# Fitting a minibinder to the helical face of ClpS

The surface covered by this binder was almost entirely helical. It lay on a bacterial protein containing the core domain of the adaptor ClpS, and combined exposed aromatic and aliphatic side chains with a scattering of polar and acidic ones. The binder was an 82-residue miniprotein.

Target sequence: MNAIGIPELLERSAHQTQGAGRHRVVIHNNDTTSYEDVIMILIAATGCDTQEAVIETWEAHTFGQANVHFADVSECEDVALVISSIGVRTEVLPEWND

Starting binder: QKKYSFDIEKLQESPPVEELADLMVSIMEELKEKGIPRSSKEGRKIVKKREAKIERIVEKSKDDEDVHAFVMENVHFLKNPQ

Predicted complex (target, then binder):
Amino acid sequence: MNAIGIPELLERSAHQTQGAGRHRVVIHNNDTTSYEDVIMILIAATGCDTQEAVIETWEAHTFGQANVHFADVSECEDVALVISSIGVRTEVLPEWND
Amino acid sequence: QKKYSFDIEKLQESPPVEELADLMVSIMEELKEKGIPRSSKEGRKIVKKREAKIERIVEKSKDDEDVHAFVMENVHFLKNPQ
């Protein structure tokens, strides 16, 4: 019998099925990079459509951060480099936290 | 309105959100192509030329409170360069 509980079991299962090699790019809000510059760099870096870019920019502005890309670590690092080139604080993290 | 419970997926499927995003990017591309700062008199005129389209998008967004709030905030950013 697993006495650990449902939350821990769900966490292990998700890690094994969703986190294998998948990463996310997170952008953070800042006061120095213009709203429009963030929109345009997201399109250039990730290839997303205009609707997604505006939503993600708004999300970072409104809530402090946004996930903008999901891919393997190498692709996420390439994306993060492009986004950070205009001063946007950007991280590459596993798709979920351990 | 609760920002933390906002349904992002609704925005991704909303026609007025798509229309607004396309309009914003088209303005930014025109300004870049012409070398015009958005805060300049010339930049404000370029935004002003789209006022009728902006008004139609705003009106379409009124069917959903969350979509409308999103649209109005982005229209504010568009009209008030930082």
């Amino acid at each position: 019998m697993n006495a650990i509980g449902i939350p821990e079991l769900l966490e292990r299962s998700a890690h094994q099925t969703q986190g294998a090699g998948r990463h996310r790019v997170v952008i953070h809000n800042n006061d120095t990079t213009s709203y429009e510059d963030v929109i345009m760099i997201l399109i250039a870096a990730t290839g997303c459509d205009t609707q997604e870019a505006v939503i993600e920019t708004w999300e970072a502005h409104t809530f402090g951060q946004a996930n903008v890309h999901f891919a393997d670590v190498s692709e996420c690092e390439d994306v993060a480099l492009v986004i950070s080139s205009i001063g946007v604080r950007t991280e590459v993290l596993p798709e979920w936290n351990d | 309105q609760k920002k933390y419970s906002f349904d992002i997926e609704k925005l991704q499927e909303s026609p007025p959100v798509e229309e607004l995003a396309d309009l914003m990017v088209s303005i930014m591309e025109e300004l870049k192509e012409k070398g015009i700062p958005r805060s300049s008199k010339e930049g404000r005129k370029i935004v002003k030329k789209r006022e009728a389209k902006i008004e139609r998008i705003v009106e379409k967004s009124k069917d959903d409170e969350d979509v409308h709030a999103f649209v109005m905030e982005n229209v504010h950013f568009l009209k008030n360069p930082q």

At the start, the binder's helices 1 and 4 met around the target's I55 and W58, while helix 2 ran past the target's Q51, T50 and M40. A script chose the mutations, applying each set to the best design so far. All structures and effects here came from a prediction model, and real binding may differ.

## Helices 2 and 4 against the target face

Trial 1, M24V/F77E, was predicted to weaken binding greatly. The binder's F77 had rested against the target's Y35 and H61, while M24 only grazed the surface nearby. The variant could not be placed reliably on the target. Putting a carboxylate between two rings may have been costly, but the mutations were not tested separately.

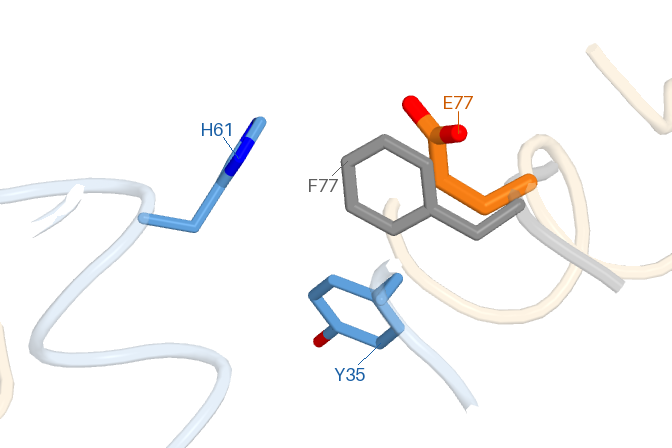
F77E beside the target's Y35 and H61, with the old side chain in gray, the new one in orange and target residues in blue. These views use one predicted model apiece and draw its polar contacts as dashes; some don't hold up in repeat predictions, and the text doesn't count them.

With A21L/M24S/N74M in trial 2, predicted binding fell sharply. The small A21 of helix 2 had sat against the target's T50, Q51 and V54, and N74 of helix 4 had hydrogen-bonded to the target's Y35. No dependable complex emerged. Leucine may have been too bulky, and methionine could not replace the amide's hydrogen bonding.

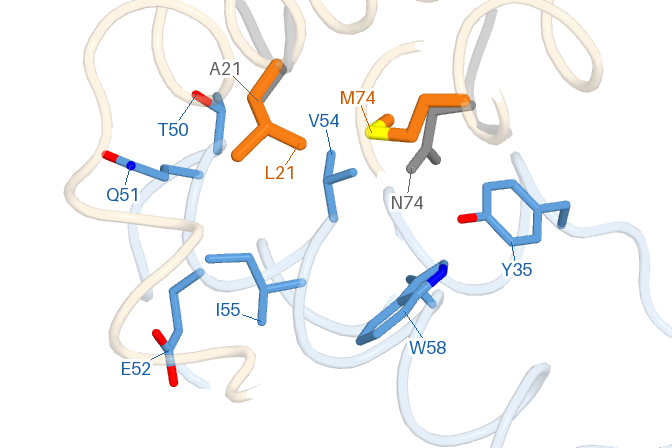
A21L and N74M with the target's Y35, T50, Q51, V54 and W58.

Trial 3 introduced Q12N/E18P/E73R, and predicted binding was greatly reduced. The binder's Q12 and E18 had both contacted the target's Q51, and E73 had hydrogen-bonded to the target's W58. The new arrangement was uncertain. Proline can distort a helix, and arginine cannot accept a hydrogen bond from a tryptophan ring, so either might have contributed.

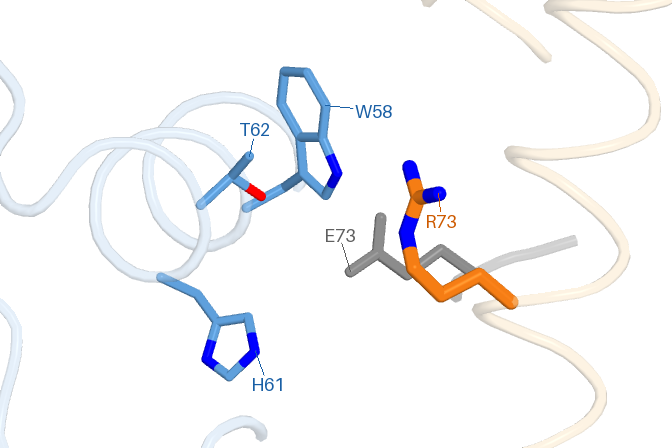
E73R near the target's W58, H61 and T62.

F70Y/E73K, in trial 4, was predicted to weaken binding severely. From helix 4, F70 had covered the target's V54, I55 and W58. The model found no convincing fit for the variant, which plausibly brought a hydroxyl into a greasy patch while also removing the hydrogen-bond acceptor at position 73.

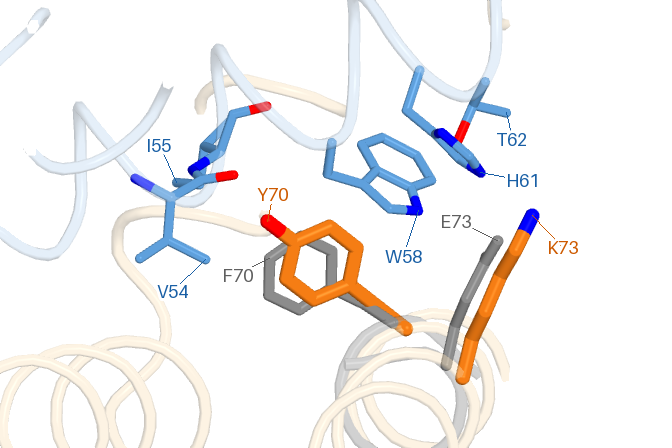
F70Y and E73K with the target's V54, I55, W58, H61 and T62.

## The N-terminal segment and the polar contacts

Trial 5 made the single mutation K3Y, and predicted binding was essentially unchanged. Neither side chain at this loop position kept in contact with the target. A backbone hydrogen bond between the binder's S14 and the target's Q51 disappeared at no evident cost. The starting design remained the best so far.

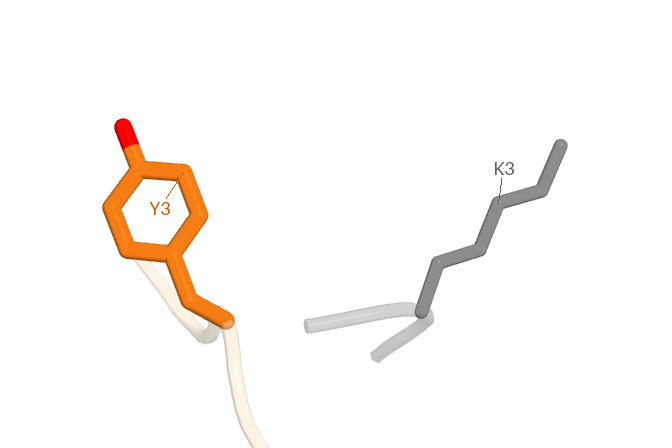
K3Y, with no target residue close enough to be drawn.

In trial 6, L11I/F77L brought a large drop in predicted binding. L11, in helix 1, had lain against the target's I55 and W58 and made a backbone hydrogen bond to its Q51. Both replacements were hydrophobic, yet the binding mode became uncertain. Shape may have mattered, since isoleucine branches nearer the backbone and leucine lacks the flat face F77 had offered.

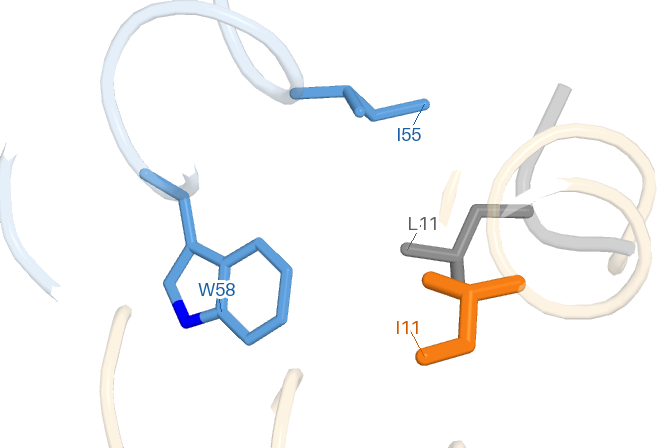
L11I beside the target's I55 and W58.

Trial 7 paired L11M/N74M and was predicted to weaken binding substantially. It exchanged the leucine on the target's I55 and W58 for a more flexible chain and again removed the amide bonded to the target's Y35. As in trial 2, no reliable complex resulted, casting suspicion on the shared N74M without isolating it.

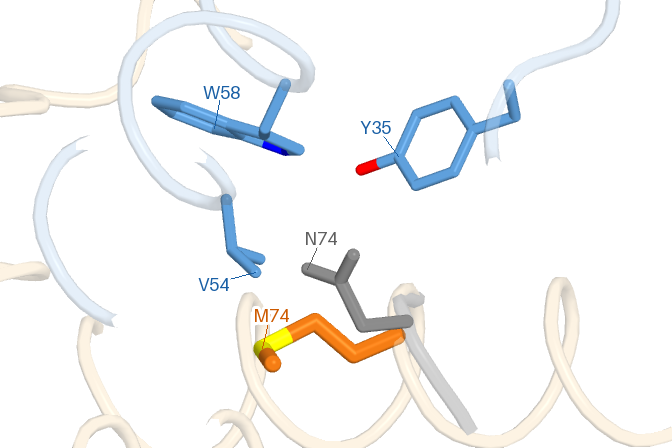
N74M among the target's Y35, V54 and W58.

For E18R/D22K/R38V in trial 8, predicted binding was much reduced. The binder's E18 had touched the target's Q51, D22 had hydrogen-bonded to its T50, and R38, in a loop, had formed a salt bridge with its E36. The variant's position was unresolved. Reversing two charges on helix 2 may have upset its polar contacts, even though the target was acidic overall.

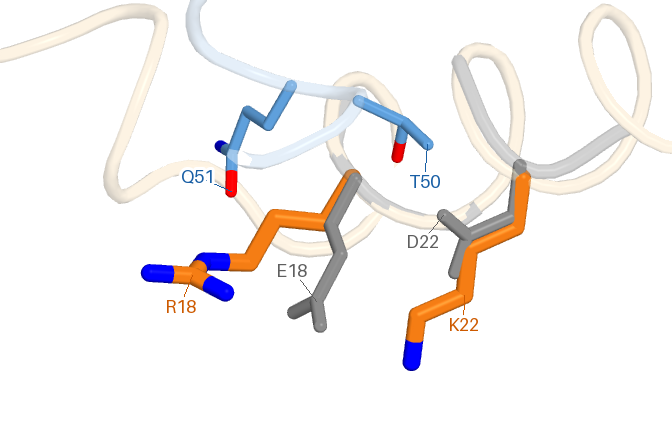
D22K and E18R by the target's T50 and Q51.

## Around the target's Y35, Q51 and W58

Trial 9 tested F77H alone, and predicted binding improved. The binder's histidine lay against the target's Y35 and H61, just as phenylalanine had, so the contacts did not explain the gain. A smaller, more polar ring may have suited these partly polar neighbours while preserving a flat face. H77 was carried forward.

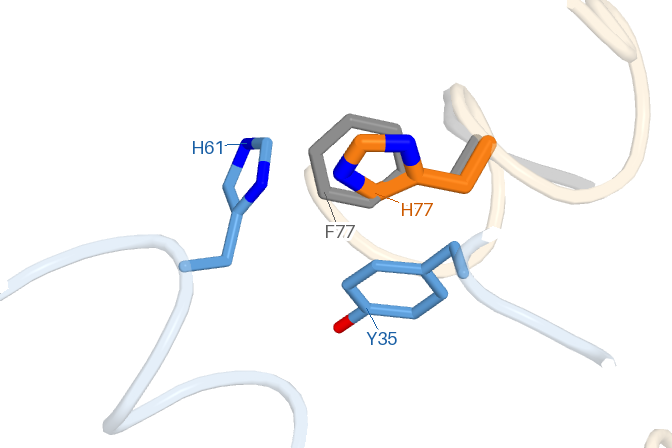
F77H against the target's Y35 and H61.

I8L/L11T/D22N followed in trial 10 and was predicted to weaken binding greatly. The binder's T11 lost the hold that leucine had on the target's Q51, I55 and W58, and the S14 hydrogen bond went too. Residue 8 shifted from the target's W58 to its I55 and E59, while N22 still bonded to the target's T50. Loosening helix 1 from the hydrophobic patch was the likeliest cause.

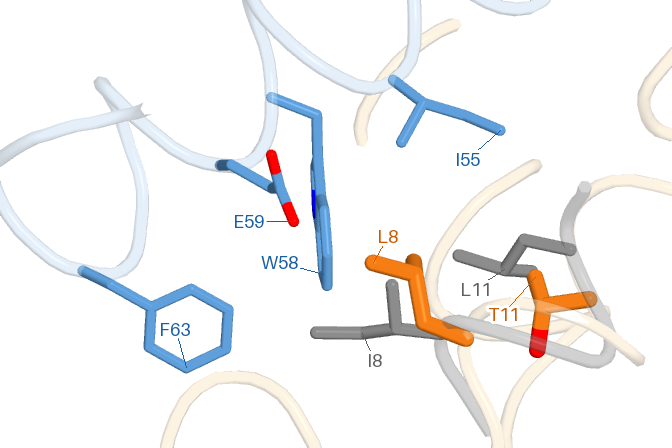
I8L and L11T with the target's I55, W58, E59 and F63.

Trial 11 combined Q12R/M28I, which was predicted to strengthen binding. In helix 1, R12 kept the backbone hydrogen bond to the target's Q51, leaned on its E52 and I55, and formed a salt bridge with E52. Arginine suited that spot, with a hydrocarbon stem for the isoleucine and a charged tip for the glutamate. The binder's I28 touched the target's E36 and M40, as methionine had. The new contacts pointed to R12, though neither mutation was isolated, and both were kept.

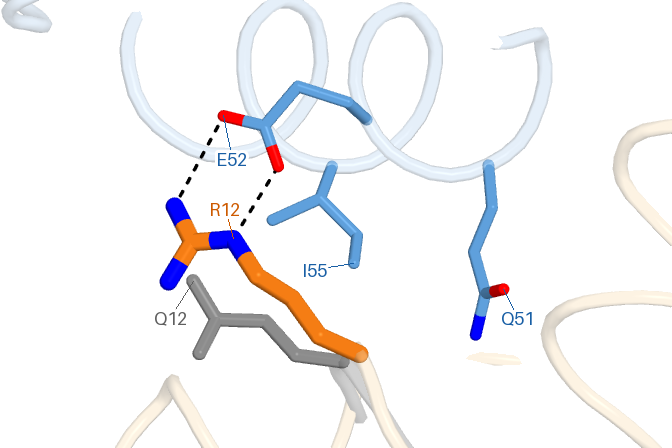
Q12R with the target's Q51, E52 and I55.

With A21M/D22R/H77F in trial 12, predicted binding dropped steeply. The complex could no longer be modelled with confidence. Reverting position 77 undid an earlier gain, but phenylalanine had been compatible with the starting interface. Crowding at the binder's position 21, or loss of the D22 hydrogen bond to the target's T50, seemed more likely explanations.

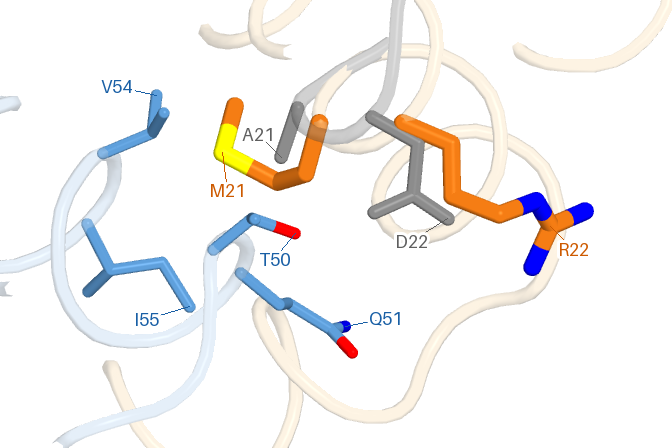
A21M and D22R facing the target's T50, Q51, V54 and I55.

Trial 13 changed only F70L, and predicted binding was greatly reduced. Without the binder's phenylalanine over the target's V54, I55 and W58, the model settled on no trustworthy placement. This loss belonged to a single mutation. Leucine was hydrophobic too, so the size and flatness of the ring probably mattered.

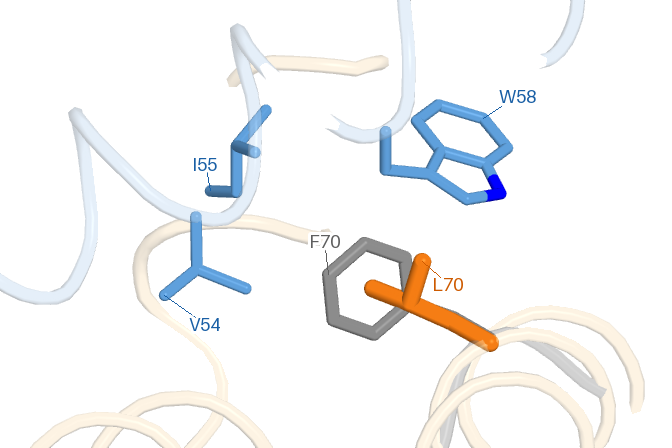
F70L over the target's V54, I55 and W58.

## The edges of the interface

Y4I, in trial 14, left predicted binding about the same. In the binder's N-terminal loop, tyrosine had rested on the target's F63, whereas isoleucine only brushed it. That ring contact apparently contributed little, and the mutation was not kept.

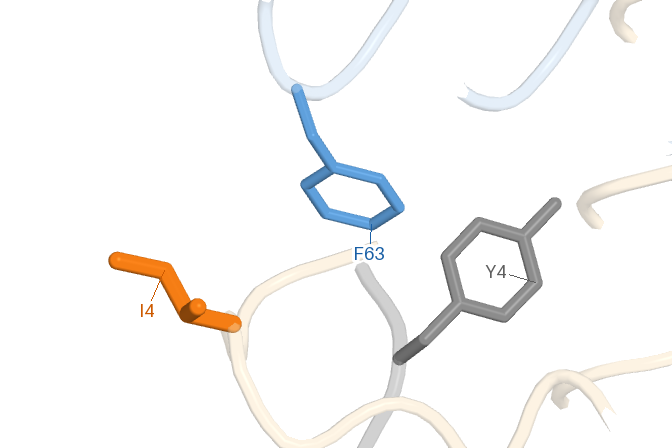
Y4I near the target's F63.

Trial 15 tried E13Y, with no appreciable change in predicted binding. Both side chains at this helix 1 position made only glancing contact with the target's Q51, so the added ring found little to cover. E13 stayed.

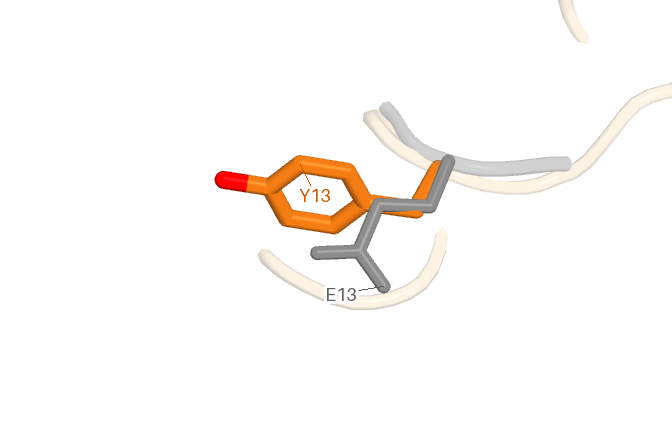
E13Y, with no target residue near enough to appear.

In trial 16, V25L/E29V was predicted to weaken binding. The binder's L25 still met the target's M40 and T50, while V29 lost a faint contact with M40. Elsewhere, the binder's R38 lay closer against the target's E36, but the hydrogen bonds from D22 to the target's T50 and from S14 to its Q51 vanished. The larger leucine may have nudged helix 2 out of position.

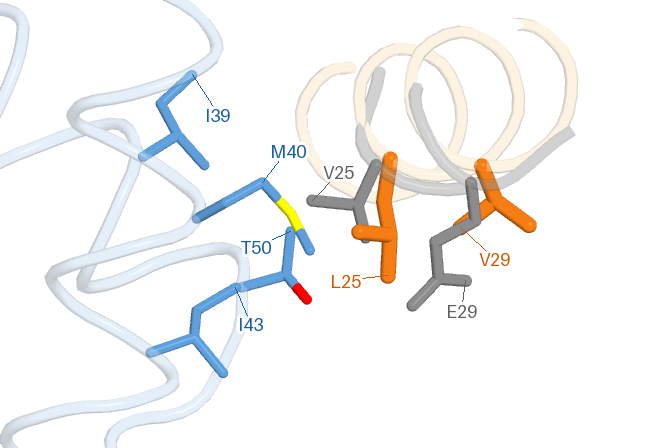
V25L and E29V with the target's I39, M40, I43 and T50.

## Helix 1 and the target's acidic residues

Predicted binding for trial 17, L11F/D22T/E73M, was reduced. The binder's F11 retained leucine's contacts and Y4 reached the target's E59, but R12 left the target's I55 and the S14 bond was lost. T22 scarcely reached the target's T50, and M73 lay against its W58 and H61 without hydrogen bonding. The added hydrophobic bulk apparently did not make up for the lost polar contacts.

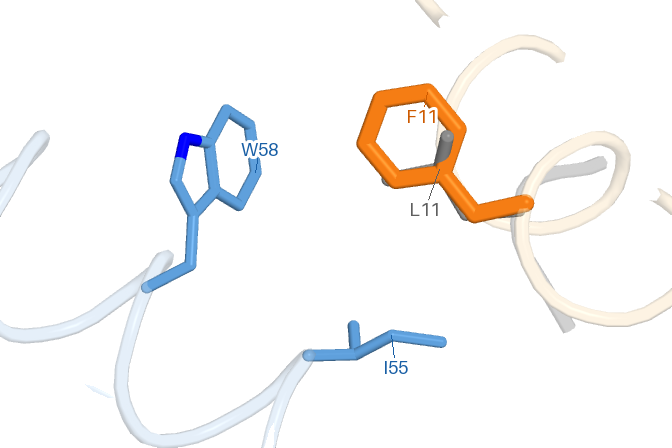
L11F beside the target's I55 and W58.

Trial 18, L11S/R38K, was predicted to weaken binding. The binder's K38 preserved the salt bridge to the target's E36, but S11 lost steady contact with the target. The binder's I8 moved from the target's E59 toward its I55, and the S14 bond disappeared. As with threonine in trial 10, a small polar residue seemed unable to fill leucine's place.

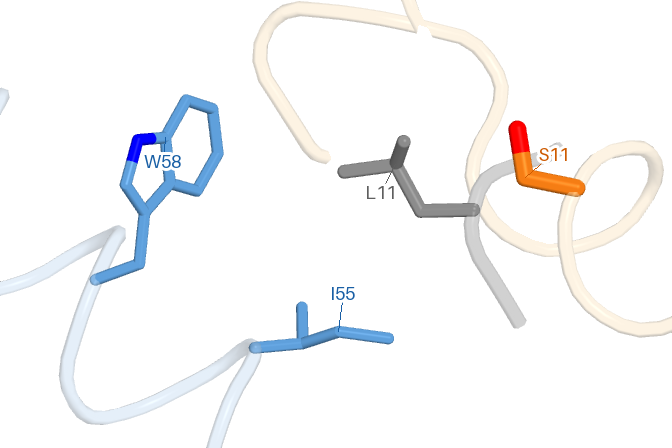
L11S near the target's I55 and W58.

Trial 19 brought I8M/R38S/A69E, and predicted binding improved. In helix 1, M8 contacted the target's W58 and E59, as isoleucine had. The binder's S38 gave up the salt bridge to the target's E36, E69 made no lasting contact, and the S14 bond was lost. Flexible methionine may have fitted the tryptophan better, but the contacts did not account for the gain. All three mutations were kept.

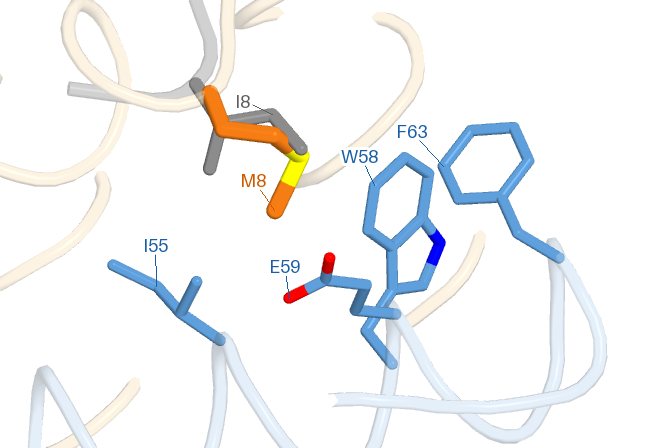
I8M with the target's I55, W58, E59 and F63.

## The whole interface

The best design overall came from trial 19 and carried I8M/Q12R/M28I/R38S/A69E/F77H. Its interface was modelled confidently, and predicted binding was greatly improved over the start.

Final binder: QKKYSFDMEKLRESPPVEELADLMVSIIEELKEKGIPSSSKEGRKIVKKREAKIERIVEKSKDDEDVHEFVMENVHHLKNPQ

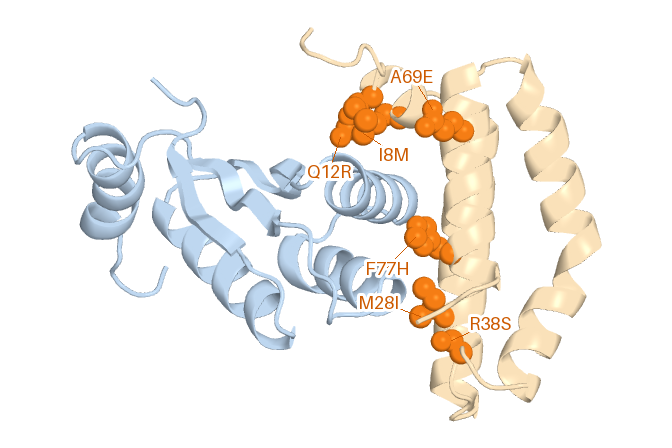
The final complex, with the target in pale blue, the binder in pale orange and side chains that differ from the start as orange spheres.

## What the predictions favor on ClpS

The predictions favored close hydrophobic cover for the target's V54, I55 and W58. The clearest requirement was phenylalanine at binder position 70, where leucine alone was very costly. Leucine at 11 and methionine at 8 completed that cover in the best design. Every variant replacing L11 fared worse, though each carried other mutations, and small polar residues there lost contact altogether.

Around that patch, the favored binder had histidine at 77 against the target's Y35 and H61, and arginine at 12 beside its E52. It also kept hydrogen-bonding side chains at D22, E73 and N74, facing the target's T50, W58 and Y35 respectively. Along helix 2, it retained a small A21 and a compact V25, with I28 reaching the target's M40.

Combined mutations argued, less directly, against bulk at binder positions 21 and 25, positive charge at 22 or 73, and methionine at 74. The substitutions tried at 3, 4 and 13 made little difference, and predicted binding could improve without either the R38 salt bridge or the S14 hydrogen bond.